# Substitutions in an antibody Fv against a Calx-beta domain-containing protein

The target is a Calx-beta domain-containing protein from a marine sediment metagenome, possibly a single domain of it: MSQTSTEGREVRDVASVPMGLKVAKYTINGGKTRNGDNLFLSDTTVILDGPPLIAGDLILNVVTDCEEVFGDADSGDNTTLNIRFNDGSTQTDIVAATSIGGAPYSTVSRVLSIQDFATAGDWLKLTLPTRVEVVVGNDQNIDDGLMHVYVFYVSPKG

The starting Fv, numbered sequentially along each chain: VH: QVQLQQSGAELVRAGSSVKMSCKASGYTFTNRYINWVKQRPGQGLEWIGYIFPYSGRTSYNEKFKGKTTLTVDRSSSTAYMQLRSLTSEDAAVYFCARDLEIYTDNRLIVFGSWGQGTTLTVSS VL: DIQMTQTTSSLSASLGDRVTISCRASQDIDYLLNWYQQKPDGTVKLLIYYTNFRDSGVPSRFSGSGSGTDYSLTISNLEHEDIATYFCQQSYDYPLTFGGGTKLEIK

Here is the predicted structure of the unmutated complex.
């Protein structure tokens, strides 16, 4: 018991600094907003609403969950969607620019994340406040689809 | 590069109307909100309203409803603001501003690019 | 309407100084707070949005912070080009409203 104050500090440095395991959910609802405007227009970047990701957050995994198949304004389905992290300086793909006629947009499915953030599958440590965004390719407007993006992360600062 | 080029200074009689323009370039005009902001001399900024050029949907500050009409001409990539029944209180600099990005959170409204402003002087 | 208050209307500082400009909302605005710079020639540009995100091309000496009703813009290592009026703006609720501005002068 004579080490309670010193051990308390050392234990508190480790045990009282919470390393919260968290899941942030972002939603891509093609063709509709709360106000009735279609925001997923050709050649547009759309910033997704969701929990803030901050400097020091460690991204462990990302899962895309397509609940409704995506469609564009014509029958071609050639419009691309790029889902990515953006910290204002660097963009890191979650899903590279990919035609909505293909995976992960073309079937109702849960697709495991691409974990190759910057290099060879390392976990991504954020150094700046970071947003999740969708870039709509320069083709057609997106007019259908529903996908959730689940970001699994640890936040040393809470 | 994004540019919003506003029409030149206006001197207009009290009681009349004026229509000023904001010509956009360097991006796809229909894909970003255009907001309008008033600045009276030596005073702060007041939000007037916005227009979404793709749909023509508008939203106005209640203070400016009935005073202000926002329109667009998609073929010329130009937004317009008309002020009617001018009084000395309408004398100001008027800015157009484009949203920085499109956010699914409708509450995140950020004026990313600004026009140079149009000075309105009202004579009696 | 949400009132935005910048109690300091004018601020004087020396080159290289660090200054902090305050902005207070009449209610919690949930980080939905932007900062703009208006140069003496009247031109306006975005500096910071959503409390602490810098716009592209804004120097790292500009930073934003705050929560709830209280927000601030910090300018470190002041340069002559920083002579301007700084406005905060909330987007939590309509109508969008601005602070009264803080004029920064370099002595």
């Amino acid at each position: 018991m004579s080490q309670t104050s010193t051990e308390g500090r050392e234990v508190r440095d480790v045990a009282s600094v919470p390393m919260g395991l968290k899941v942030a959910k972002y939603t891509i609802n093609g063709g509709k907003t709360r106000n009735g405007d279609n925001l997923f227009l050709s050649d547009t970047t759309v910033i997704l609403d969701g929990p803030p990701l901050i400097a020091g957050d460690l991204i462990l995994n990302v899962v895309t969950d397509c609940e409704e198949v995506f469609g564009d304004a014509d029958s071609g389905d050639n419009t691309t969607l790029n889902i990515r992290f953006n910290d204002g300086s660097t963009q890191t793909d979650i899903v590279a620019a990919t035609s909505i006629g293909g995976a992960p947009y073309s079937t109702v499915s849960r697709v495991l994340s691409i974990q190759d953030f910057a290099t060879a599958g390392d976990w991504l440590k954020l150094t700046l406040p970071t947003r999740v965004e969708v870039v709509v390719g320069n083709d057609q407007n997106i007019d259908d689809g529903l996908m959730h993006v689940y970001v699994f992360y640890v936040s040393p600062k809470g | 590069q994004v540019q919003l080029q506003q029409s030149g200074a206006e001197l207009v009689r009290a009681g009349s109307s004026v229509k000023m323009s904001c010509k956009a370039s360097g991006y796809t005009f229909t894909n970003r909100y255009i907001n309008w902001v008033k600045q009276r001399p030596g005073q702060g900024l007041e939000w007037i309203g916005y227009i979404f050029p793709y749909s023509g949907r508008t939203s106005y500050n209640e203070k400016f409803k009935g005073k202000t009409t926002l329109t667009v001409d998609r073929s010329s990539s130009t937004a317009y603001m008309q002020l009617r029944s001018l009084t000395s209180e309408d004398a100001a600099v008027y800015f157009c501003a484009r949203d920085l990005e499109i956010y699914t959170d409708n509450r995140l409204i950020v004026f990313g690019s600004w026009g140079q402003g149009t000075t309105l002087t009202v004579s009696s | 309407d949400i009132q935005m208050t910048q109690t300091t209307s004018s601020l004087s500082a020396s080159l290289g100084d660090r200054v902090t400009i305050s902005c207070r909302a009449s209610q919690d605005i949930d980080y939905l707070l932007n900062w703009y710079q208006q140069k003496p020639d009247g031109t306006v540009k975005l500096l910071i949005y959503y409390t602490n995100f810098r716009d592209s091309g804004v120097p790292s000496r500009f930073s934003g912070s705050g929560s709830g009703t209280d927000y601030s813009l910090t300018i470190s290592n002041l340069e002559h080009e920083d002579i301007a009026t700084y406005f905060c703006q909330q987007s939590y609720d309509y109508p969008l409203t601005f602070g009264g501005g803080t004029k920064l002068e370099i002595k």

None of these binders has been made or tested, so all structures and binding effects are computed predictions.

## Light F53W

Does light F53W improve predicted binding?

Result: Yes, predicted binding goes up, and this mutant becomes the current lead. In CDR-L2, light F53 rests against target P129, whereas the tryptophan finds no lasting partner. Heavy F52 picks up target L41, but the contacts do not clearly explain the gain.

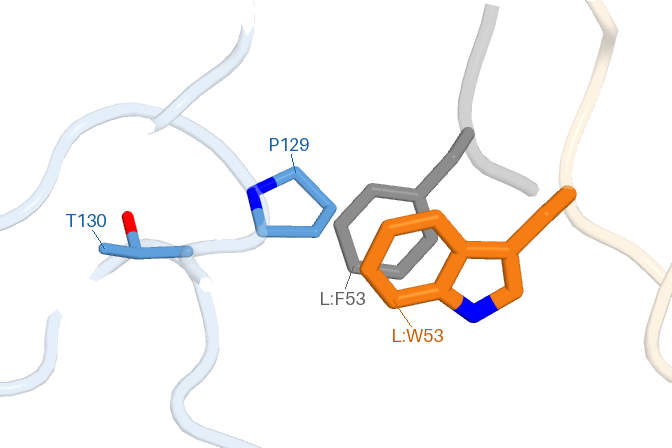
Light F53W beside target P129 and T130, with the old side chain in gray, the new one in orange and target residues in blue. Dashes in these pictures mark polar contacts in a single prediction; the description keeps to bonds found in a majority of the models.

## Heavy Y103D and light N52H/W53F

What would you expect from heavy Y103D with light N52H/W53F?

Result: Expect stronger binding, probably. All three substitutions enter the current lead. Light N52 has no stable contact, but H52 lies against target L128 and P129 and hydrogen-bonds to the backbone of target D87 and P129. The pose shifts, and the restored light F53 meets target N86, D87, G88 and R131. In CDR-H3, heavy D103 touches target I47, as the tyrosine does. A better-seated CDR-L2 is a plausible cause, though no substitution is isolated.

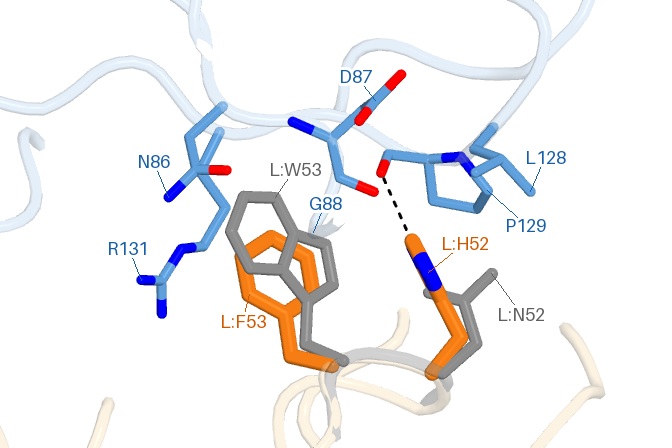
Light W53F and N52H near target N86, D87, G88, L128, P129 and R131, with the old binder overlaid on the new pose.

## Heavy I102L/L108Y and light D30E

Is the mutant with heavy I102L/L108Y and light D30E predicted to bind more strongly?

Result: Yes, it is predicted to bind more strongly and becomes the current lead. In CDR-H3, heavy Y108 reaches target I47 and R131, where leucine makes no lasting contact. A broad ring suits both a branched hydrocarbon and the flat end of an arginine, so it may contribute, although the credit belongs to the set. Heavy L102 keeps the contact with target L39 and the backbone bond to I47, while trading a backbone bond to T45 for packing against V46. Light 30, in CDR-L1, touches target P52 either way.

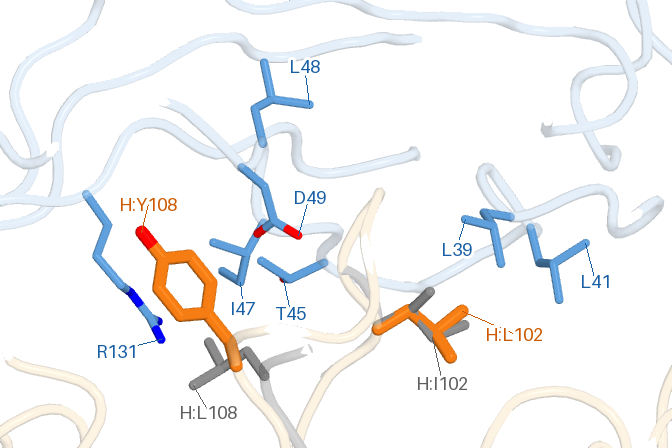
Heavy I102L/L108Y among target residues including L39, T45, I47 and R131.

## Light F53Q

What is the predicted outcome of light F53Q?

Result: A large reduction in predicted binding, so the current lead stays. Glutamine keeps the contact with target G88 and hydrogen-bonds to R131, but gives up N86 and D87. The salt bridge from heavy E101 to target R131 also disappears. This lone substitution suggests that a hydrogen bond cannot replace an aromatic ring here, which also fits the earlier gain with tryptophan.

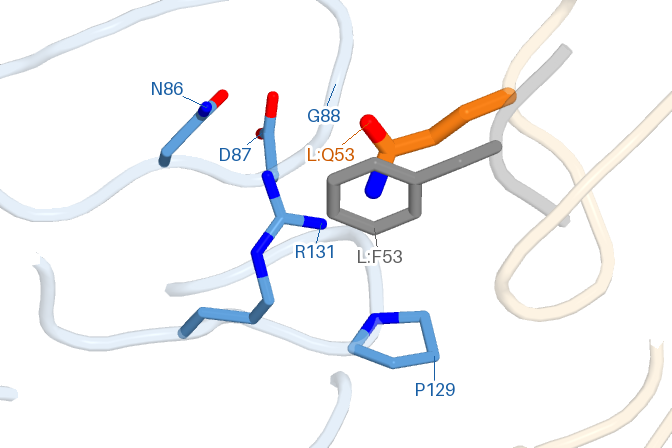
Light F53Q with target N86, D87, G88, P129 and R131.

## Heavy T30S/F52D/D103V

Up, down or flat: how does heavy T30S/F52D/D103V affect predicted binding?

Result: Far down in the prediction, and the mutant is dropped. In the current lead, heavy T30 grazes target L41, heavy F52 covers target D37 and L39, and heavy D103 meets target I47 and D49. The mutant cannot be placed reliably, so its contacts are unknown. An acid replacing a ring beside target D37 could be repelled, but that is conjecture.

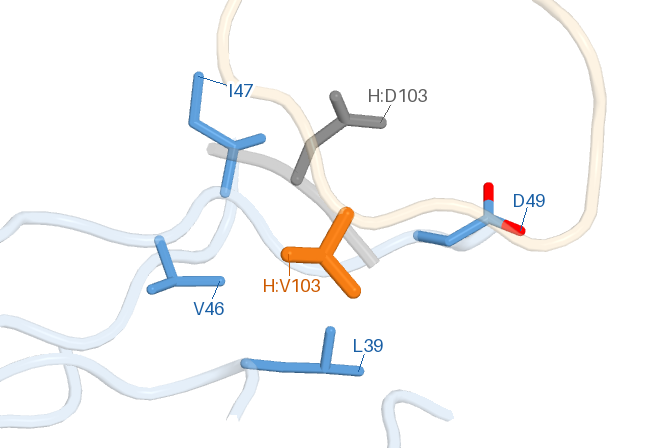
Heavy D103V with target L39, V46, I47 and D49.

## Heavy E101D and light E30D/T51A

Does heavy E101D with light E30D/T51A give the target a stronger predicted partner?

Result: No, a much weaker one is predicted, and the current lead holds. Heavy E101 in CDR-H3 touches target I47 and forms a salt bridge with R131. Aspartate, one carbon shorter, does neither, perhaps for lack of reach. The pose shifts, and light D30 leaves target P52 to sit near the like charge of target D49. Light 51 makes no stable contact in either form.

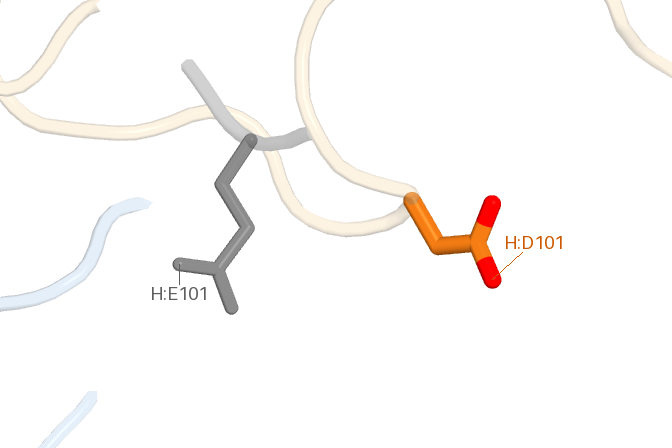
Heavy E101D, with the old binder overlaid on the new pose and no target residue near enough to draw.

## Heavy R57H/E101W/T104R

Does heavy R57H/E101W/T104R make the modelled Fv bind better?

Result: No, modelled binding is far worse, and nothing is kept. In CDR-H2, heavy R57 pairs with target D37 and hydrogen-bonds to the N35 backbone, while histidine only brushes them. Heavy W101 lies against target I47 and R131 but cannot form the glutamate's salt bridge. Heavy R104 touches target L39 and lacks the threonine's bonds to the backbone of target I47 and D49. Losing these anchors probably outweighs a new salt bridge from heavy R107 to target D49.

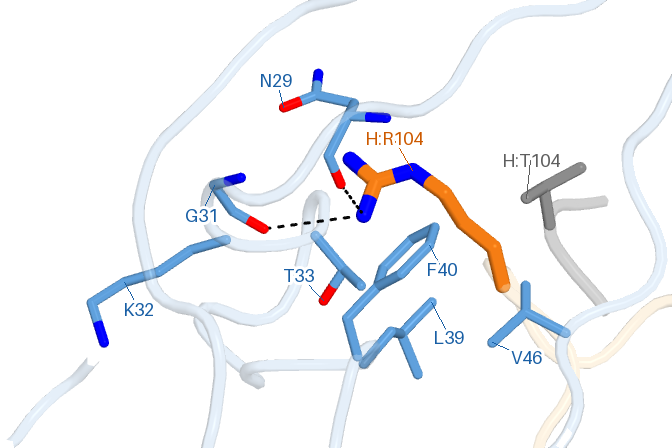
Heavy T104R near target residues including N29, T33, L39, F40 and V46.

## Heavy Y54H/T104M and light H52N

What would you expect from heavy Y54H/T104M with light H52N?

Result: Expect much weaker binding, so the current lead is unchanged. Heavy H54 in CDR-H2 loses the tyrosine's contacts with target N38 and L41. Heavy M104 still meets target F40 and L48 and adds T27, I28, N29 and L39, but the hydrogen bonds to the target backbone vanish. Light N52 only skims the loop that histidine holds. Extra nonpolar contact apparently cannot offset these combined losses.

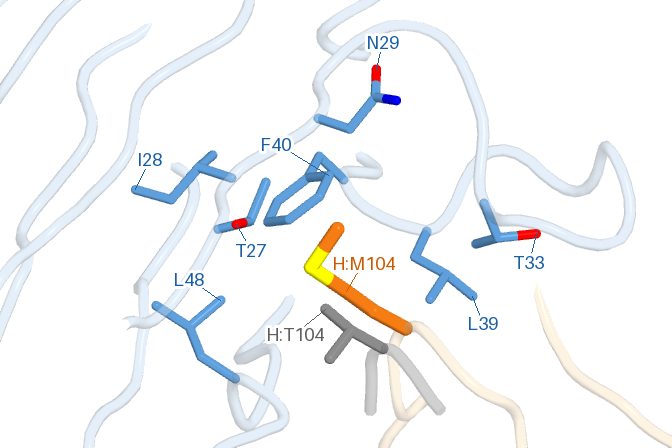
Heavy T104M with target T27, I28, N29, T33, L39, F40 and L48.

## Heavy D103Y and light E30G/H52N

Is the mutant with heavy D103Y and light E30G/H52N predicted to bind more strongly?

Result: No, it is predicted to bind far more weakly and is set aside. Heavy Y103 stays against target I47 and removes a like charge near D49, which might seem helpful. However, light G30 has no side chain to reach target P52, light N52 loses the bond to the target P129 backbone, and light Y50 also leaves that proline. The loosened light chain may explain the drop.

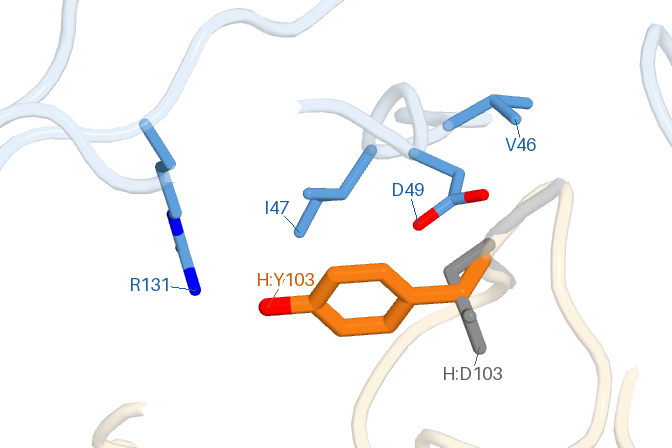
Heavy D103Y with target V46, I47, D49 and R131.

## Heavy S55H/R57V/R107Y

What is the computed outcome of heavy S55H/R57V/R107Y?

Result: A steep reduction in computed binding, so none is carried forward. Heavy S55 hydrogen-bonds to target D37, while histidine rests on G36 instead. Heavy V57 hardly reaches target N35 and D37, losing the arginine's hydrogen bond and salt bridge. In CDR-H3, heavy 107 swaps a faint contact with target D49 for packing against R34. Stripping polar partners from the target D37 carboxylate is a likely cost.

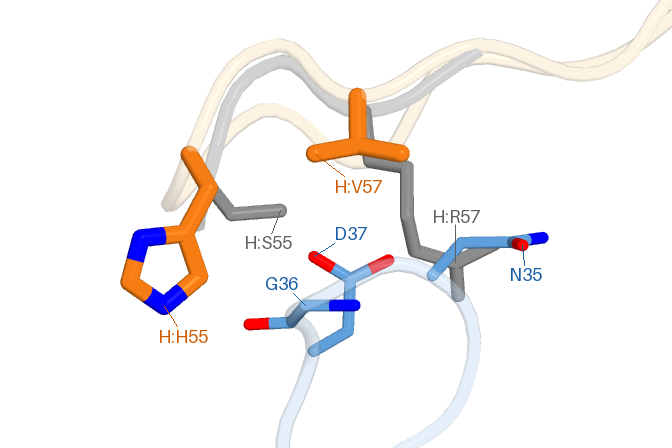
Heavy S55H/R57V near target N35, G36 and D37, with the old binder overlaid on the new pose.

## Heavy Y54G/R57D and light Y31A

Up, down or flat: where does predicted binding go with heavy Y54G/R57D and light Y31A?

Result: Predicted binding goes sharply down, and the current lead remains. Heavy G54 gives up target N38 and L41. Heavy D57 has no stable contact, plausibly because it now shares the charge of target D37. In CDR-L1, light Y31 spans target P52, I54 and P129, whereas alanine just grazes P129. The pose shifts and heavy S55 releases target D37, so the blame cannot be assigned to one site.

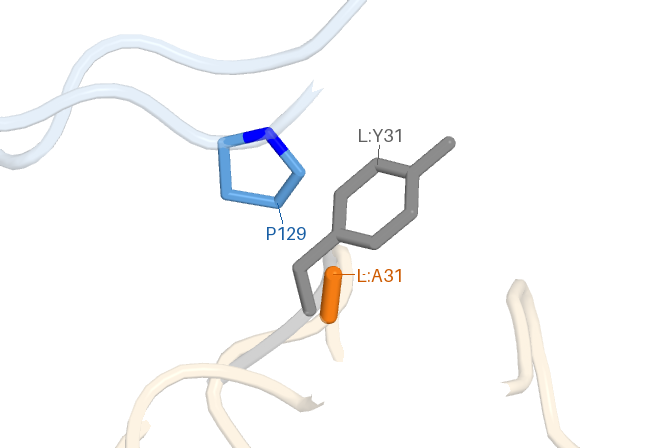
Light Y31A near target P129, with the old binder overlaid on the new pose.

## Heavy T104S

Does heavy T104S give the target a stronger predicted partner?

Result: No, a roughly equivalent one is predicted, and threonine is retained. Serine loses target F40 but still touches L48 and bonds to the backbone of I47 and D49. Heavy L102 adds contacts with target L41 and T44. The hydrogen bonding seems to matter more here than threonine's methyl group.

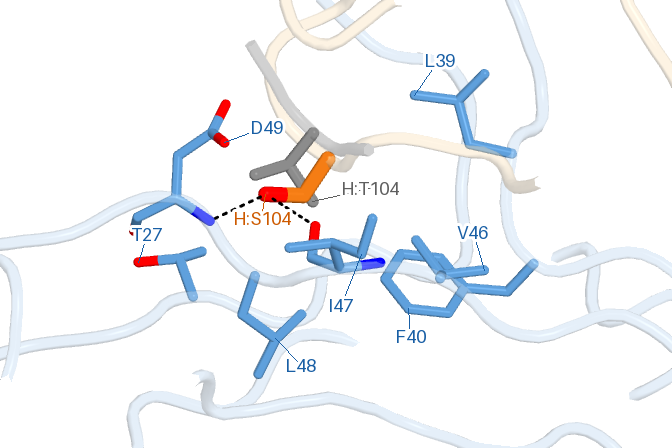
Heavy T104S among target residues including F40, I47, L48 and D49.

## Heavy L102Y/D103Y and light H52N

Does heavy L102Y/D103Y with light H52N improve predicted binding?

Result: No, predicted binding is far worse, and the mutant is discarded. Heavy Y102 loses the leucine's packing against target L39 and V46 and its backbone bond to I47. Heavy Y103 makes only glancing contacts, as does light N52. The bulky rings may keep CDR-H3 from settling against the target strand. Light H52N is also suspect, since every mutant introducing it fares badly, though always alongside other substitutions.

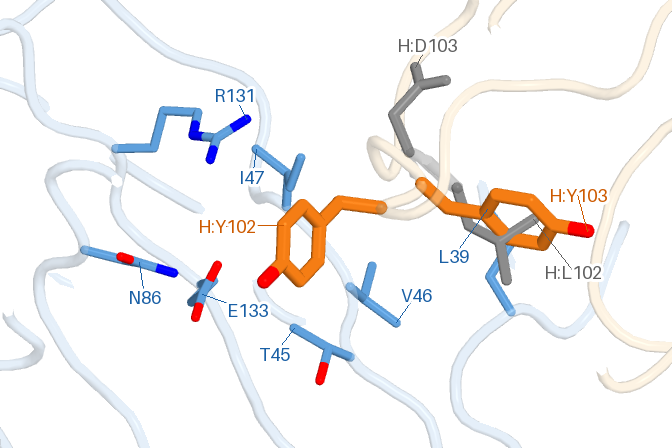
Heavy L102Y/D103Y near target residues including L39, T45, V46 and I47, with the old binder overlaid on the new pose.

## Light Y31R

What would you expect from light Y31R?

Result: Expect roughly unchanged binding, so the current lead keeps its tyrosine. Arginine holds on to target P129 but not P52 or I54, and light Y50 slips off target P129. Meanwhile, heavy R32, F52 and Y54 gain contacts with target D43, L41 and D37, respectively. Either these compensate or the ring contributes little.

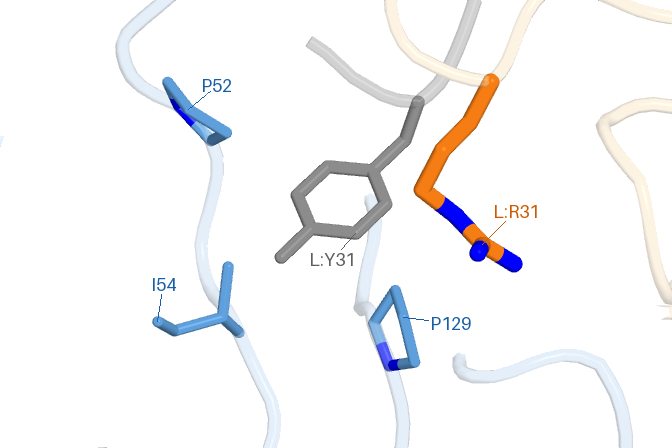
Light Y31R with target P52, I54 and P129.

## What does this target want from a binder?

The best design carries heavy I102L/Y103D/L108Y and light D30E/N52H. It is predicted to bind far better than the start, with a confidently modelled interface.

Its sequence: VH: QVQLQQSGAELVRAGSSVKMSCKASGYTFTNRYINWVKQRPGQGLEWIGYIFPYSGRTSYNEKFKGKTTLTVDRSSSTAYMQLRSLTSEDAAVYFCARDLELDTDNRYIVFGSWGQGTTLTVSS VL: DIQMTQTTSSLSASLGDRVTISCRASQDIEYLLNWYQQKPDGTVKLLIYYTHFRDSGVPSRFSGSGSGTDYSLTISNLEHEDIATYFCQQSYDYPLTFGGGTKLEIK

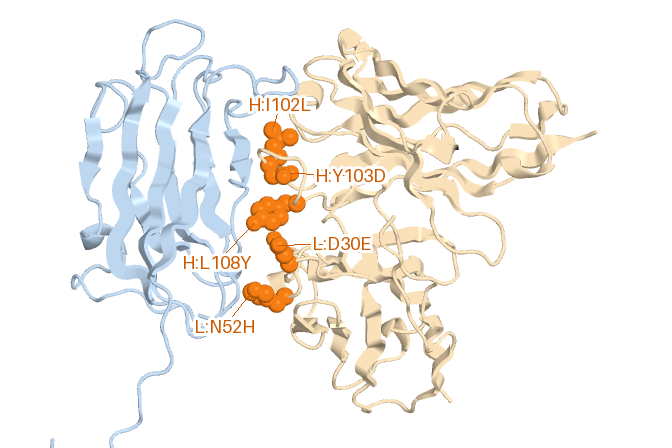
The whole final complex, with the target in pale blue, the binder in pale orange and side chains that differ from the start as orange spheres.

The predictions favor a CDR-H3 that pairs backbone to backbone with the target strand at I47, using an aliphatic residue at heavy 102 and threonine or serine at heavy 104. Around target R131, they favor glutamate at heavy 101 and aromatic rings at light 53 and probably heavy 108.

On the flanks, the models favor polar partners for target D37, supplied by heavy Y33, S55 and R57, with the rings of heavy F52 and Y54 alongside. Histidine at light 52 appears to suit the target's L128 and P129 loop, while light 31 accepts tyrosine or arginine.

The predictions argue against glutamine at light 53. Less certainly, because these substitutions come in groups, they also argue against acids facing target D37, losing heavy R57 or light H52, shortening heavy E101, and placing bulkier side chains at heavy 102 or 104 at the expense of backbone pairing.